Target, a DUF234 domain-containing protein from Cecembia lonarensis (possibly a single domain of it): MKEIITRDFSTYSGRMLEDYFIQKVKTEKKYNLIGTYWEKNNQNEIDIVAVNELKKTVLFAEVKRQKKNISLEKLKYKSLHLQKQFEGYSFTFKAFGMEDM

Starting binder, a 122-residue nanobody: QVQLQESGGGLVQAGDSLRLSCTTSGSTSSIETTGWFRQAPGEEREFGASIASSGFLLYADSVKGRFTISRDNAKNTVYLQMNSLKAEDTAVYYCAARLKGVLMKEEKIDYWGQGTQVTVSS

Backbone model:
């Protein structure tokens, strides 16, 4: 899988890139729930929301081809509504790009 | 009051797909989150997937990538598309609704359906 992704990286869709990082997050075995967040009314989007209910931690992550196009400050701001739903949780914010593969 | 009616369960072969439906009736606009739990024989009920009115989708790690939750608001119906089914997916599947909150913790569920059996033969 990784070898194929590396060789054909320029043709990868944004969806395939997201799926790659979702699997990478799953292999860390730190999270029991994995999801996505969409707000249609203001079109906010968070590509990966990974939750550990036991340790009460949440990872918010964005995925783009070029990591430099991800603002962690914007991601933090976009997640504020969800953070209120996770009272007592700690939050981590990550940017994933092609260089992180 | 809210009523939940599951449908779509049955007997299938490993590798098959199945779509479960949960139709809600009553005070449906009061529901923040709808989702699915499952209970295999002799095991505790476990969370599968959920969809919030905001569009927040959440899956148990064990089913992410194989199961997809979706909603048709016109029909007040939440679907669970289950692909690449395995014998270990055999369980009673329960629709559940939470009025307020995005996490589907069993002790905080406000309404439960009666359950629908899914059996995956190997």
């Amino acid at each position: 899988m990784k070898e194929i992704i590396t060789r054909d990286f320029s043709t990868y869709s944004g969806r395939m890139l997201e799926d790659y990082f979702i699997q990478k997050v799953k292999t860390e075995k730190k999270y029991n729930l994995i999801g996505t967040y969409w707000e249609k009314n203001n079109q906010n989007e968070i590509d990966i929301v990974a939750v550990n209910e036991l340790k009460k931690t949440v990872l918010f992550a964005e995925v783009k081809r070029q990591k430099k196009n991800i603002s962690l400050e914007k991601l933090k701001y976009k997640s504020l509504h969800l953070q209120k739903q996770f009272e007592g949780y700690s939050f981590t914010f990550k940017a994933f790009g092609m260089e992180d593969m | 009051q809210v009523q939940l009616q599951e449908s779509g369960g049955g007997l299938v072969q490993a590798g098959d797909s199945l779509r479960l439906s949960c139709t809600t009736s009553g005070s449906t606009s009061s529901i923040e989150t709808t989702g699915w739990f499952r209970q295999a024989p002799g095991e505790e009920r476990e969370f599968g997937a959920s969809i919030a009115s905001s569009g927040f989708l959440l899956y148990a790690d064990s089913v992410k990538g194989r199961f997809t939750i979706s909603r048709d608001n016109a029909k007040n119906t939440v679907y669970l598309q289950m692909n690449s089914l395995k014998a270990e997916d055999t369980a009673v599947y329960y629709c559940a609704a939470r009025l307020k909150g995005v996490l589907m913790k069993e002790e905080k569920i406000d309404y439960w359906g009666q359950g629908t059996q899914v059996t995956v033969s190997s």

Numbering is sequential along each chain, with no antibody scheme. All structures and effects on binding here are computed predictions, not laboratory measurements.

The site centers on a target strand running from Asn32 to Trp38. The binder's CDR2 lies along it, with backbone hydrogen bonds from Leu57 to target Thr36 and from Tyr59 to target Ile34. Binder Phe56 sits in a mostly hydrophobic pocket of target Thr36, Tyr37, Val49, Leu82 and Phe86, while binder Phe47 and Leu58 cover target Leu33. From CDR3, Val102 and Leu103 rest on target Gln85 and Phe86, respectively. Framework Asp61 and Lys64 reach target Asn32, Ile22 and Lys26.

Each design is made from the running best, initially the starting binder, and its substitutions carry forward only if it takes over that role.

## Design 1: F56P and G101I

The F56P, G101I variant is predicted to bind the target far less avidly than the running best. It yields no reliable pose, so only the old contacts can guide us. Binder Phe56 occupies the pocket, whereas Gly101 in CDR3 merely grazes target Gln85. Proline probably leaves the pocket underfilled and constrains the CDR2 backbone, though the added bulk at 101 may contribute.

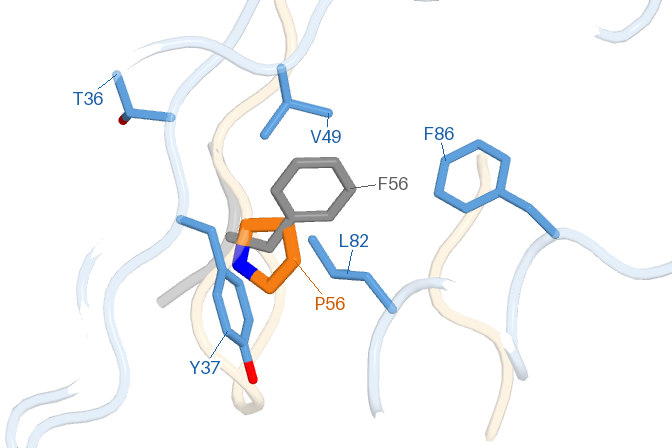
F56P laid onto the earlier design's pose beside target Thr36, Tyr37, Val49, Leu82 and Phe86, with the old side chain gray, the new one orange and target residues blue. These views use one predicted model apiece and draw its polar contacts as dashes; the text goes by what most predictions agree on, which may be fewer bonds.

## Design 2: L58W and V102I

Once L58W and V102I are made, the predicted interaction with the target is undermined. Binder Leu58 lies against target Leu33, and Val102 against target Gln85, but the variant cannot be placed with confidence. Both substitutions keep hydrophobic character and add volume, so crowding is plausible, particularly from tryptophan beside the paired strands.

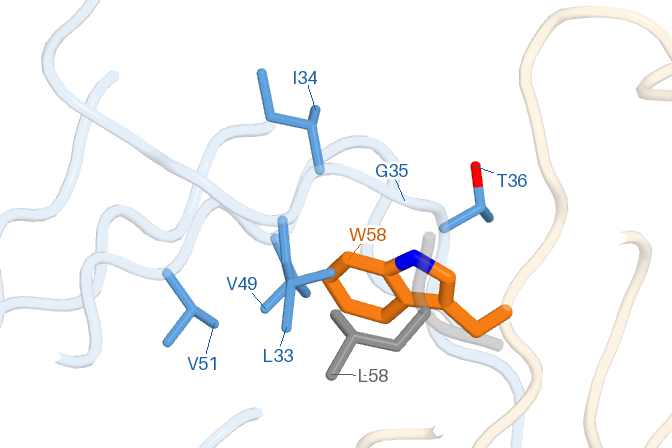
L58W near target Leu33, Ile34, Gly35, Thr36, Val49 and Val51.

## Design 3: F56I and V102T

With F56I and V102T in place, the binder is predicted to underperform the running best by a wide margin. No dependable pose emerges. Isoleucine branches close to the backbone and may not reach the pocket surface that binder Phe56 covers. Threonine keeps roughly the shape of binder Val102 but adds a hydroxyl beside target Gln85. Either could be responsible.

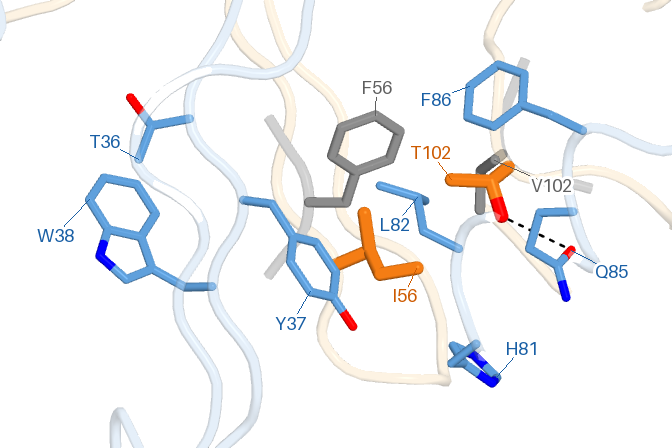
F56I and V102T with target Thr36, Tyr37, Leu82, Gln85 and Phe86.

## Design 4: F56Q and L57H

The prediction for F56Q with L57H is that the pair hurts binding badly. The variant's position on the target is unresolved. Binder Leu57 bonds to target Thr36 through its backbone, which histidine could also do in principle. Glutamine at 56 is the likelier problem, since it offers a polar amide to target Val49, Leu82 and Phe86, whose side chains cannot hydrogen-bond with it.

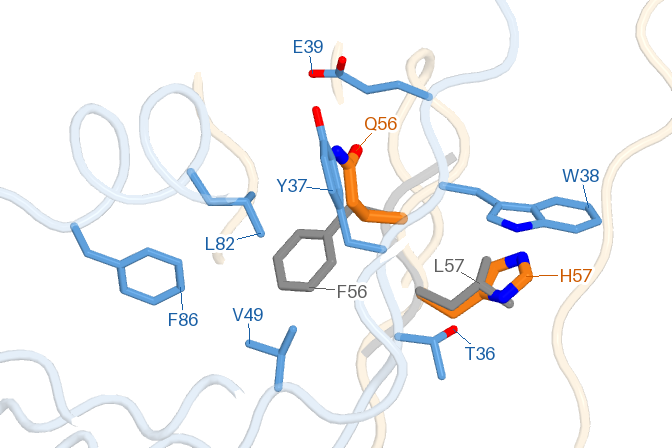
F56Q and L57H laid onto the earlier design's pose, near target Thr36, Tyr37, Trp38, Val49, Leu82 and Phe86.

## Design 5: E32Q and F56L

The E32Q, F56L variant is expected to bind the target more avidly than the running best. Binder Leu56 gives up the packing on target Thr36 but retains Tyr37, Val49, Leu82 and Phe86, and binder Val102 now also reaches target Phe86. The smaller hydrophobic side chain may let the surfaces settle together. In CDR1, Gln32 removes a negative charge and, like the glutamate, only brushes target Gln85. Neither substitution can be credited alone, and both carry forward in the new running best.

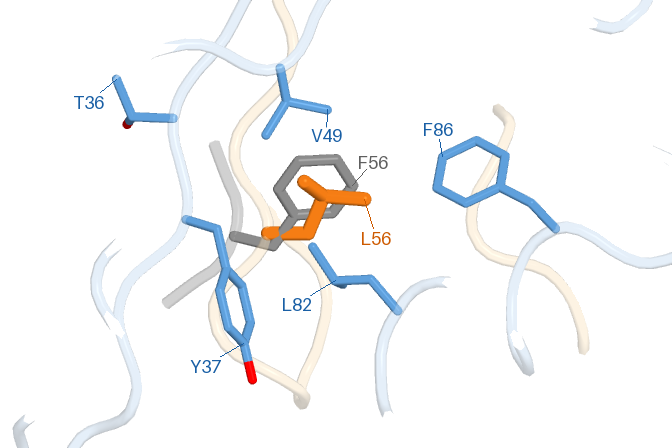
F56L among target Thr36, Tyr37, Val49, Leu82 and Phe86.

## Design 6: Y59L and L103R

Once Y59L and L103R are made, the modelled interaction is weakened. Binder Leu59 keeps the backbone bond to target Ile34, and Arg103 lies on target Phe86 and Tyr89, as Leu103 does in the running best. The contacts therefore do not explain the decline. A charge on that aromatic patch, or the loss of the ring at 59, could carry a cost.

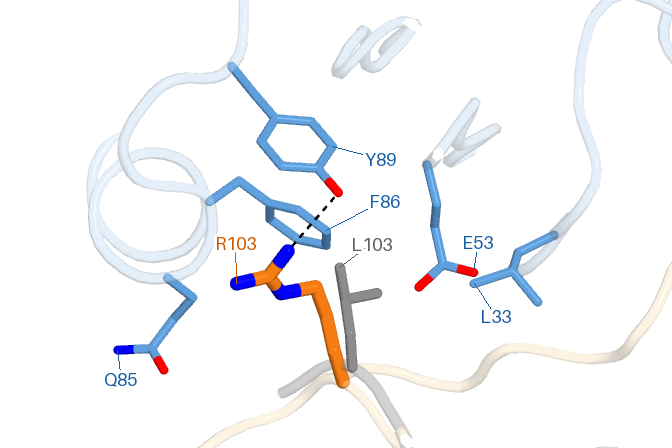
L103R with target Leu33, Glu53, Gln85, Phe86 and Tyr89.

## Design 7: G55W and L56Y

With G55W and L56Y in place, the binder is expected to fall far short of the running best. It finds no convincing pose. Binder Gly55 skims target Thr36, Tyr37 and Trp38, where tryptophan may demand too much room or backbone rearrangement. Tyrosine restores a ring at 56 but also brings a hydroxyl into the hydrophobic pocket.

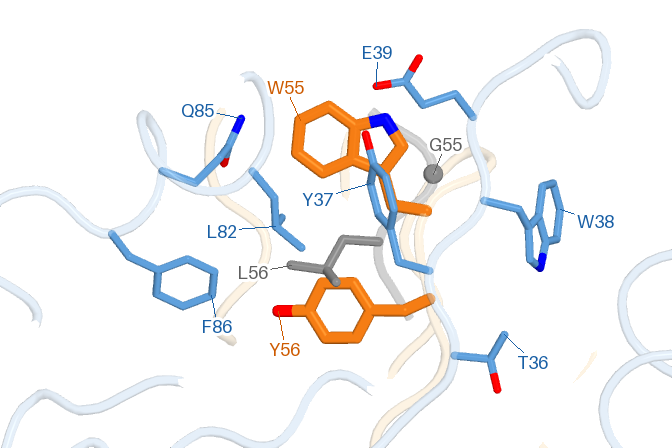
G55W and L56Y near target Thr36, Tyr37, Trp38, Leu82 and Phe86.

## Design 8: S54G and G55N

For S54G with G55N, the computed verdict is that the pair helps binding. Binder Asn55 packs against target Trp38 and forms a backbone hydrogen bond with it, extending the strand pairing where Gly55 made only glancing contact. Binder Gly54 stays lightly against target Tyr37 and Trp38, without the serine's faint contacts with His81 and Leu82. Glycine at 54 may free the loop to make the new bond. This design becomes the running best.

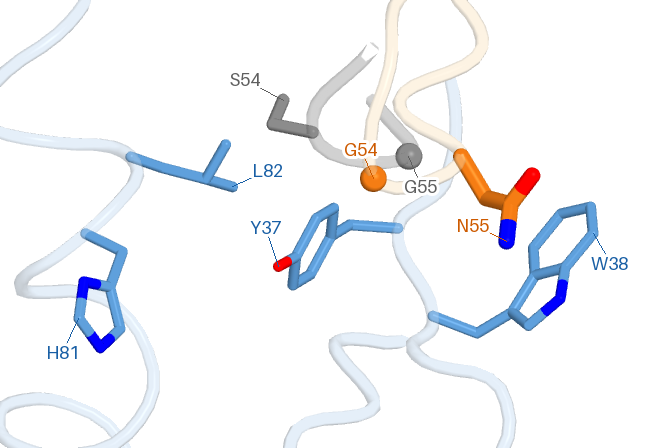
S54G and G55N beside target Tyr37, Trp38, His81 and Leu82.

## Design 9: L58T and V102L

The L58T, V102L variant is predicted to bind much less avidly than the running best. Its pose is too uncertain to read. In the running best, binder Leu58 sits loosely over target Leu33, Val49 and Val51, a nonpolar surface that the shorter, polar threonine probably suits poorly. Leucine at 102 may also overfill the space that valine occupies against target Gln85 and Phe86.

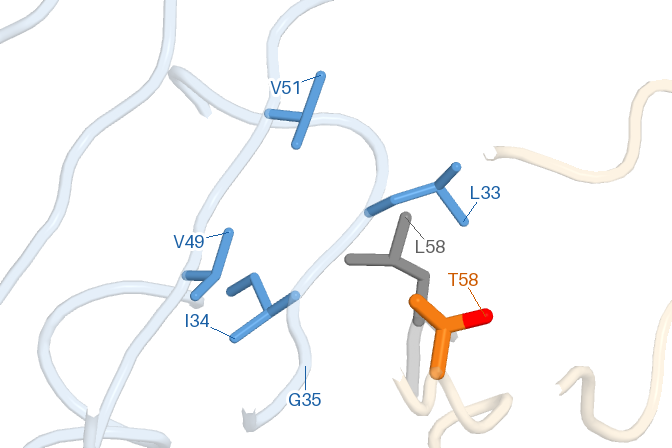
L58T near target Leu33, Ile34, Gly35, Val49 and Val51.

## Design 10: N55A and Y59V

Once N55A and Y59V are made, the predicted interaction is severely undermined. Binder Ala55 still touches target Trp38 but loses the backbone bond to it, while Val59 keeps its bond to target Ile34. Asparagine and glycine adopt unusual turn conformations more readily than alanine, which may account for the lost bond. Removing the tyrosine could add to the damage.

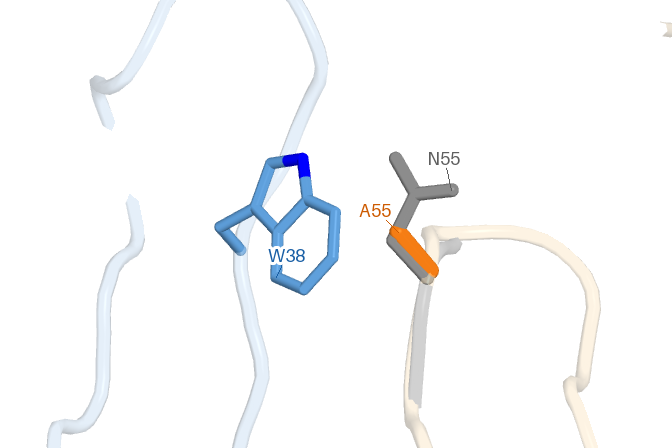
N55A beside target Trp38.

## Design 11: L56K and Y59Q

With L56K and Y59Q in place, the modelled binder trails the running best by a long way. No trustworthy pose is obtained. Lysine would bring a positive charge into the pocket where binder Leu56 meets target Tyr37, Val49, Leu82 and Phe86, and burying an unpaired charge is costly. The effect of glutamine at 59, on the strand paired with target Ile34, cannot be separated out.

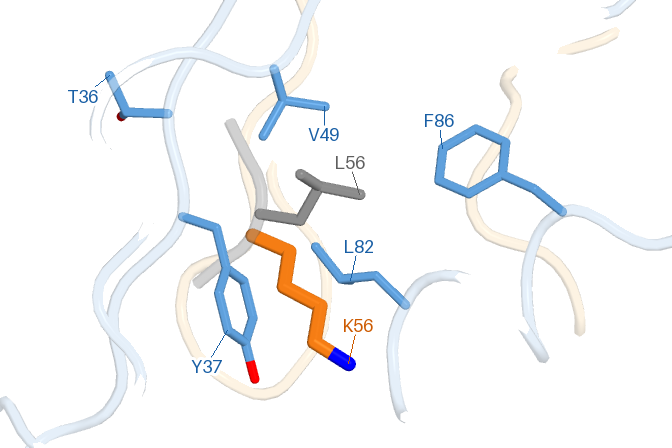
L56K laid onto the earlier design's pose among target Thr36, Tyr37, Val49, Leu82 and Phe86.

## Design 12: N55G and L57R

The prediction for N55G with L57R is that the pair helps binding greatly. Binder Arg57 keeps the leucine's backbone bond to target Thr36 and its packing on Trp38, and adds a hydrogen bond to the Trp38 backbone and a salt bridge with target Glu39. Its long stem and charged tip suit an aromatic residue with an acidic neighbor.

Binder Gly55 gives up packing on target Trp38 but keeps the backbone bond, so that bond does not require asparagine. Elsewhere, the backbone of binder Gly54 bonds to target Asn42, and binder Leu58 closes onto target Leu33 and Val51. Arginine plausibly supplies much of the gain, although it is not tested alone. This design takes over as the running best.

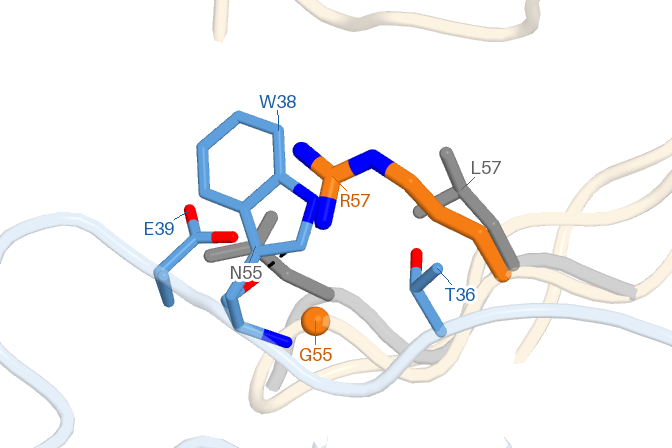
N55G and L57R with target Thr36, Trp38 and Glu39.

## Design 13: R57F and Y59K

The R57F, Y59K variant is expected to bind far less avidly than the running best. The backbone bonds to target Thr36 and Ile34 survive, but binder Phe57 loses the arginine's contacts with target Trp38 and Glu39. Binder Gly54 lets go of target Asn42, and Leu58 of target Val51, while binder Asp61 shifts from target Lys26 to Asn32. Strand pairing alone seems insufficient to hold the same fit.

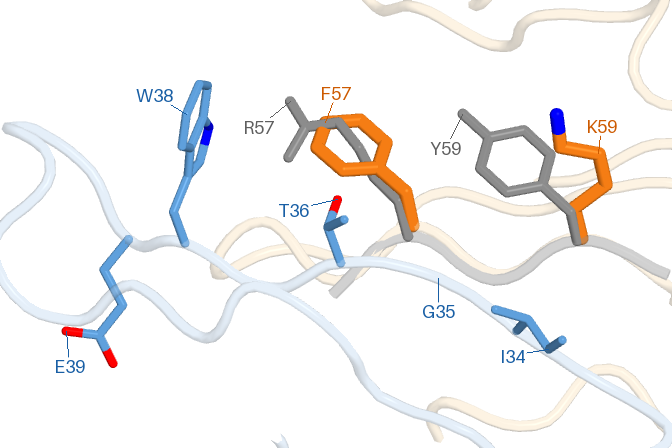
R57F and Y59K along target Ile34, Gly35, Thr36, Trp38 and Glu39.

## Design 14: R57F and L103Y

Once R57F and L103Y are made, the computed interaction is greatly weakened. Binder Phe57 again keeps only the backbone bond to target Thr36, and the Gly54 and Leu58 contacts with target Asn42 and Val51 again disappear. Binder Tyr103 holds target Phe86 but loses Tyr89, and binder Gln32 loses a hydrogen bond to target Gln85 that is present in the running best. The losses shared with design 13 point toward R57F as a common cause.

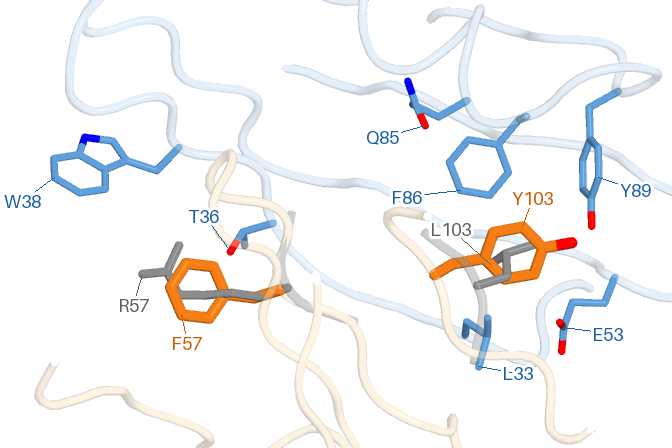
R57F and L103Y with target Thr36, Trp38, Gln85, Phe86 and Tyr89.

## Design 15: V102L and L103D

With V102L and L103D in place, the binder is predicted to underperform the running best severely. It has no well-defined pose. Binder Val102 and Leu103 together cover target Gln85, Phe86 and Tyr89. Aspartate puts a short, charged side chain on that aromatic patch, with target Glu53 nearby as a possible source of repulsion. V102L, also present in design 9, may contribute.

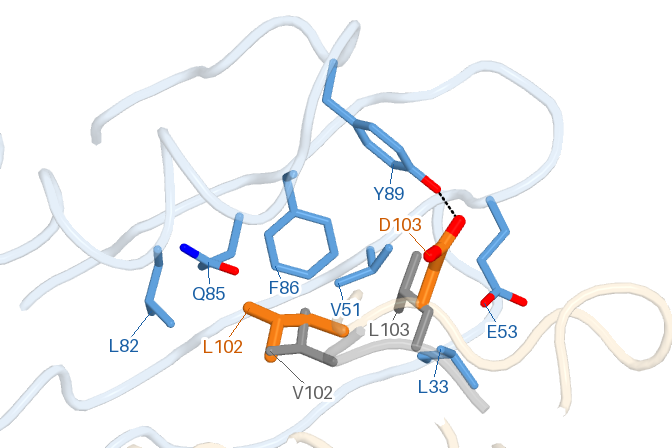
V102L and L103D near target Glu53, Leu82, Gln85, Phe86 and Tyr89.

## Design 16: G54L and R57S

For G54L with R57S, the computed verdict is that the pair hurts binding heavily. Binder Leu54 gains packing on target Tyr37 and Gln85, but the backbone bond to target Asn42 is gone. Binder Ser57 keeps only the bond to target Thr36. Framework Arg71 also loses its salt bridge with target Glu39, and binder Leu58 leaves target Val51. The new packing apparently cannot replace the polar network around Glu39.

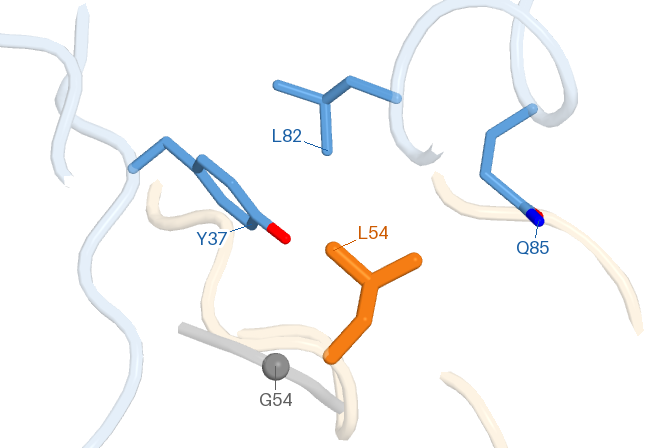
G54L beside target Tyr37, Leu82 and Gln85.

## Design 17: L56I and Y59K

The L56I, Y59K variant is predicted to bind far less avidly than the running best. Binder Ile56 holds target Leu82 and Phe86 but misses Tyr37 and Val49, while Lys59 keeps the backbone bond to target Ile34. Binder Arg57, though unchanged, loses its bonds to the target's Trp38 backbone and Glu39, and binder Gly54 loses target Asn42. A differently branched side chain in the pocket may displace the whole loop, although Y59K could share the blame.

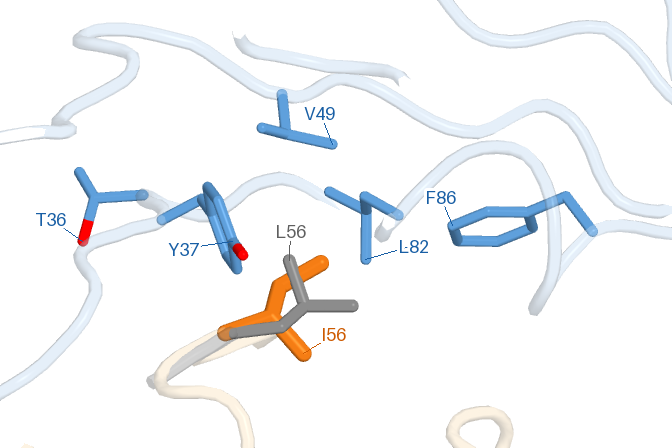
L56I among target Thr36, Tyr37, Val49, Leu82 and Phe86.

## The overall best and what the target favors

Design 12 is the overall best, with a confidently modelled interface and far better predicted binding than the start. It carries E32Q, S54G, F56L and L57R, with position 55 back at glycine.

Its sequence: QVQLQESGGGLVQAGDSLRLSCTTSGSTSSIQTTGWFRQAPGEEREFGASIASGGLRLYADSVKGRFTISRDNAKNTVYLQMNSLKAEDTAVYYCAARLKGVLMKEEKIDYWGQGTQVTVSS

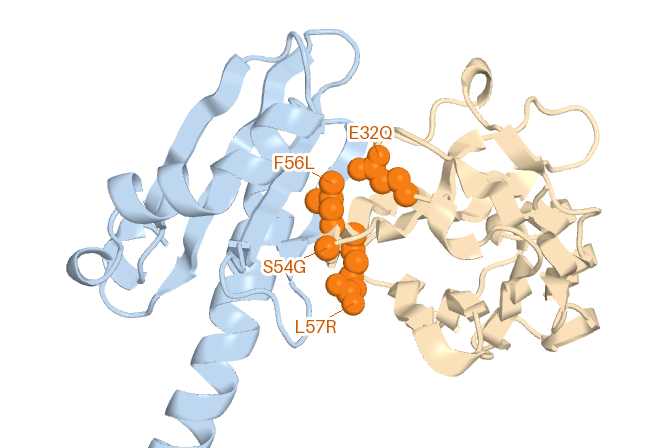
The whole final complex, with the target pale blue, the binder pale orange and side chains that differ from the start as orange spheres.

The predictions favor a binder whose CDR2 pairs with the target strand, through backbone bonds from binder positions 55, 57 and 59 to target Trp38, Thr36 and Ile34. Glycine at 54, followed by glycine or asparagine, appears to allow this geometry. Position 56 does best with leucine in the pocket of target Tyr37, Val49, Leu82 and Phe86. Position 57 does best with arginine, which lies on target Trp38 and joins binder Arg71 in pairing with target Glu39.

Around this core, the predictions favor medium-sized nonpolar side chains: binder Leu58 on target Leu33 and Val51, and binder Val102 and Leu103 over target Gln85, Phe86 and Tyr89. Binder Gln32 adds a hydrogen bond to target Gln85, and framework Phe47, Asp61 and Lys64 complete the edge. Tyr59 is worth keeping, since every design that replaces it fares worse, though the contacts do not show why.

The predictions argue against proline, isoleucine or polar and charged side chains at 56, bulk at 54 and 55, losing the arginine at 57, resizing 58 or 102, and charge at 103. Because every design changes two positions together, each of these single-position preferences remains an inference.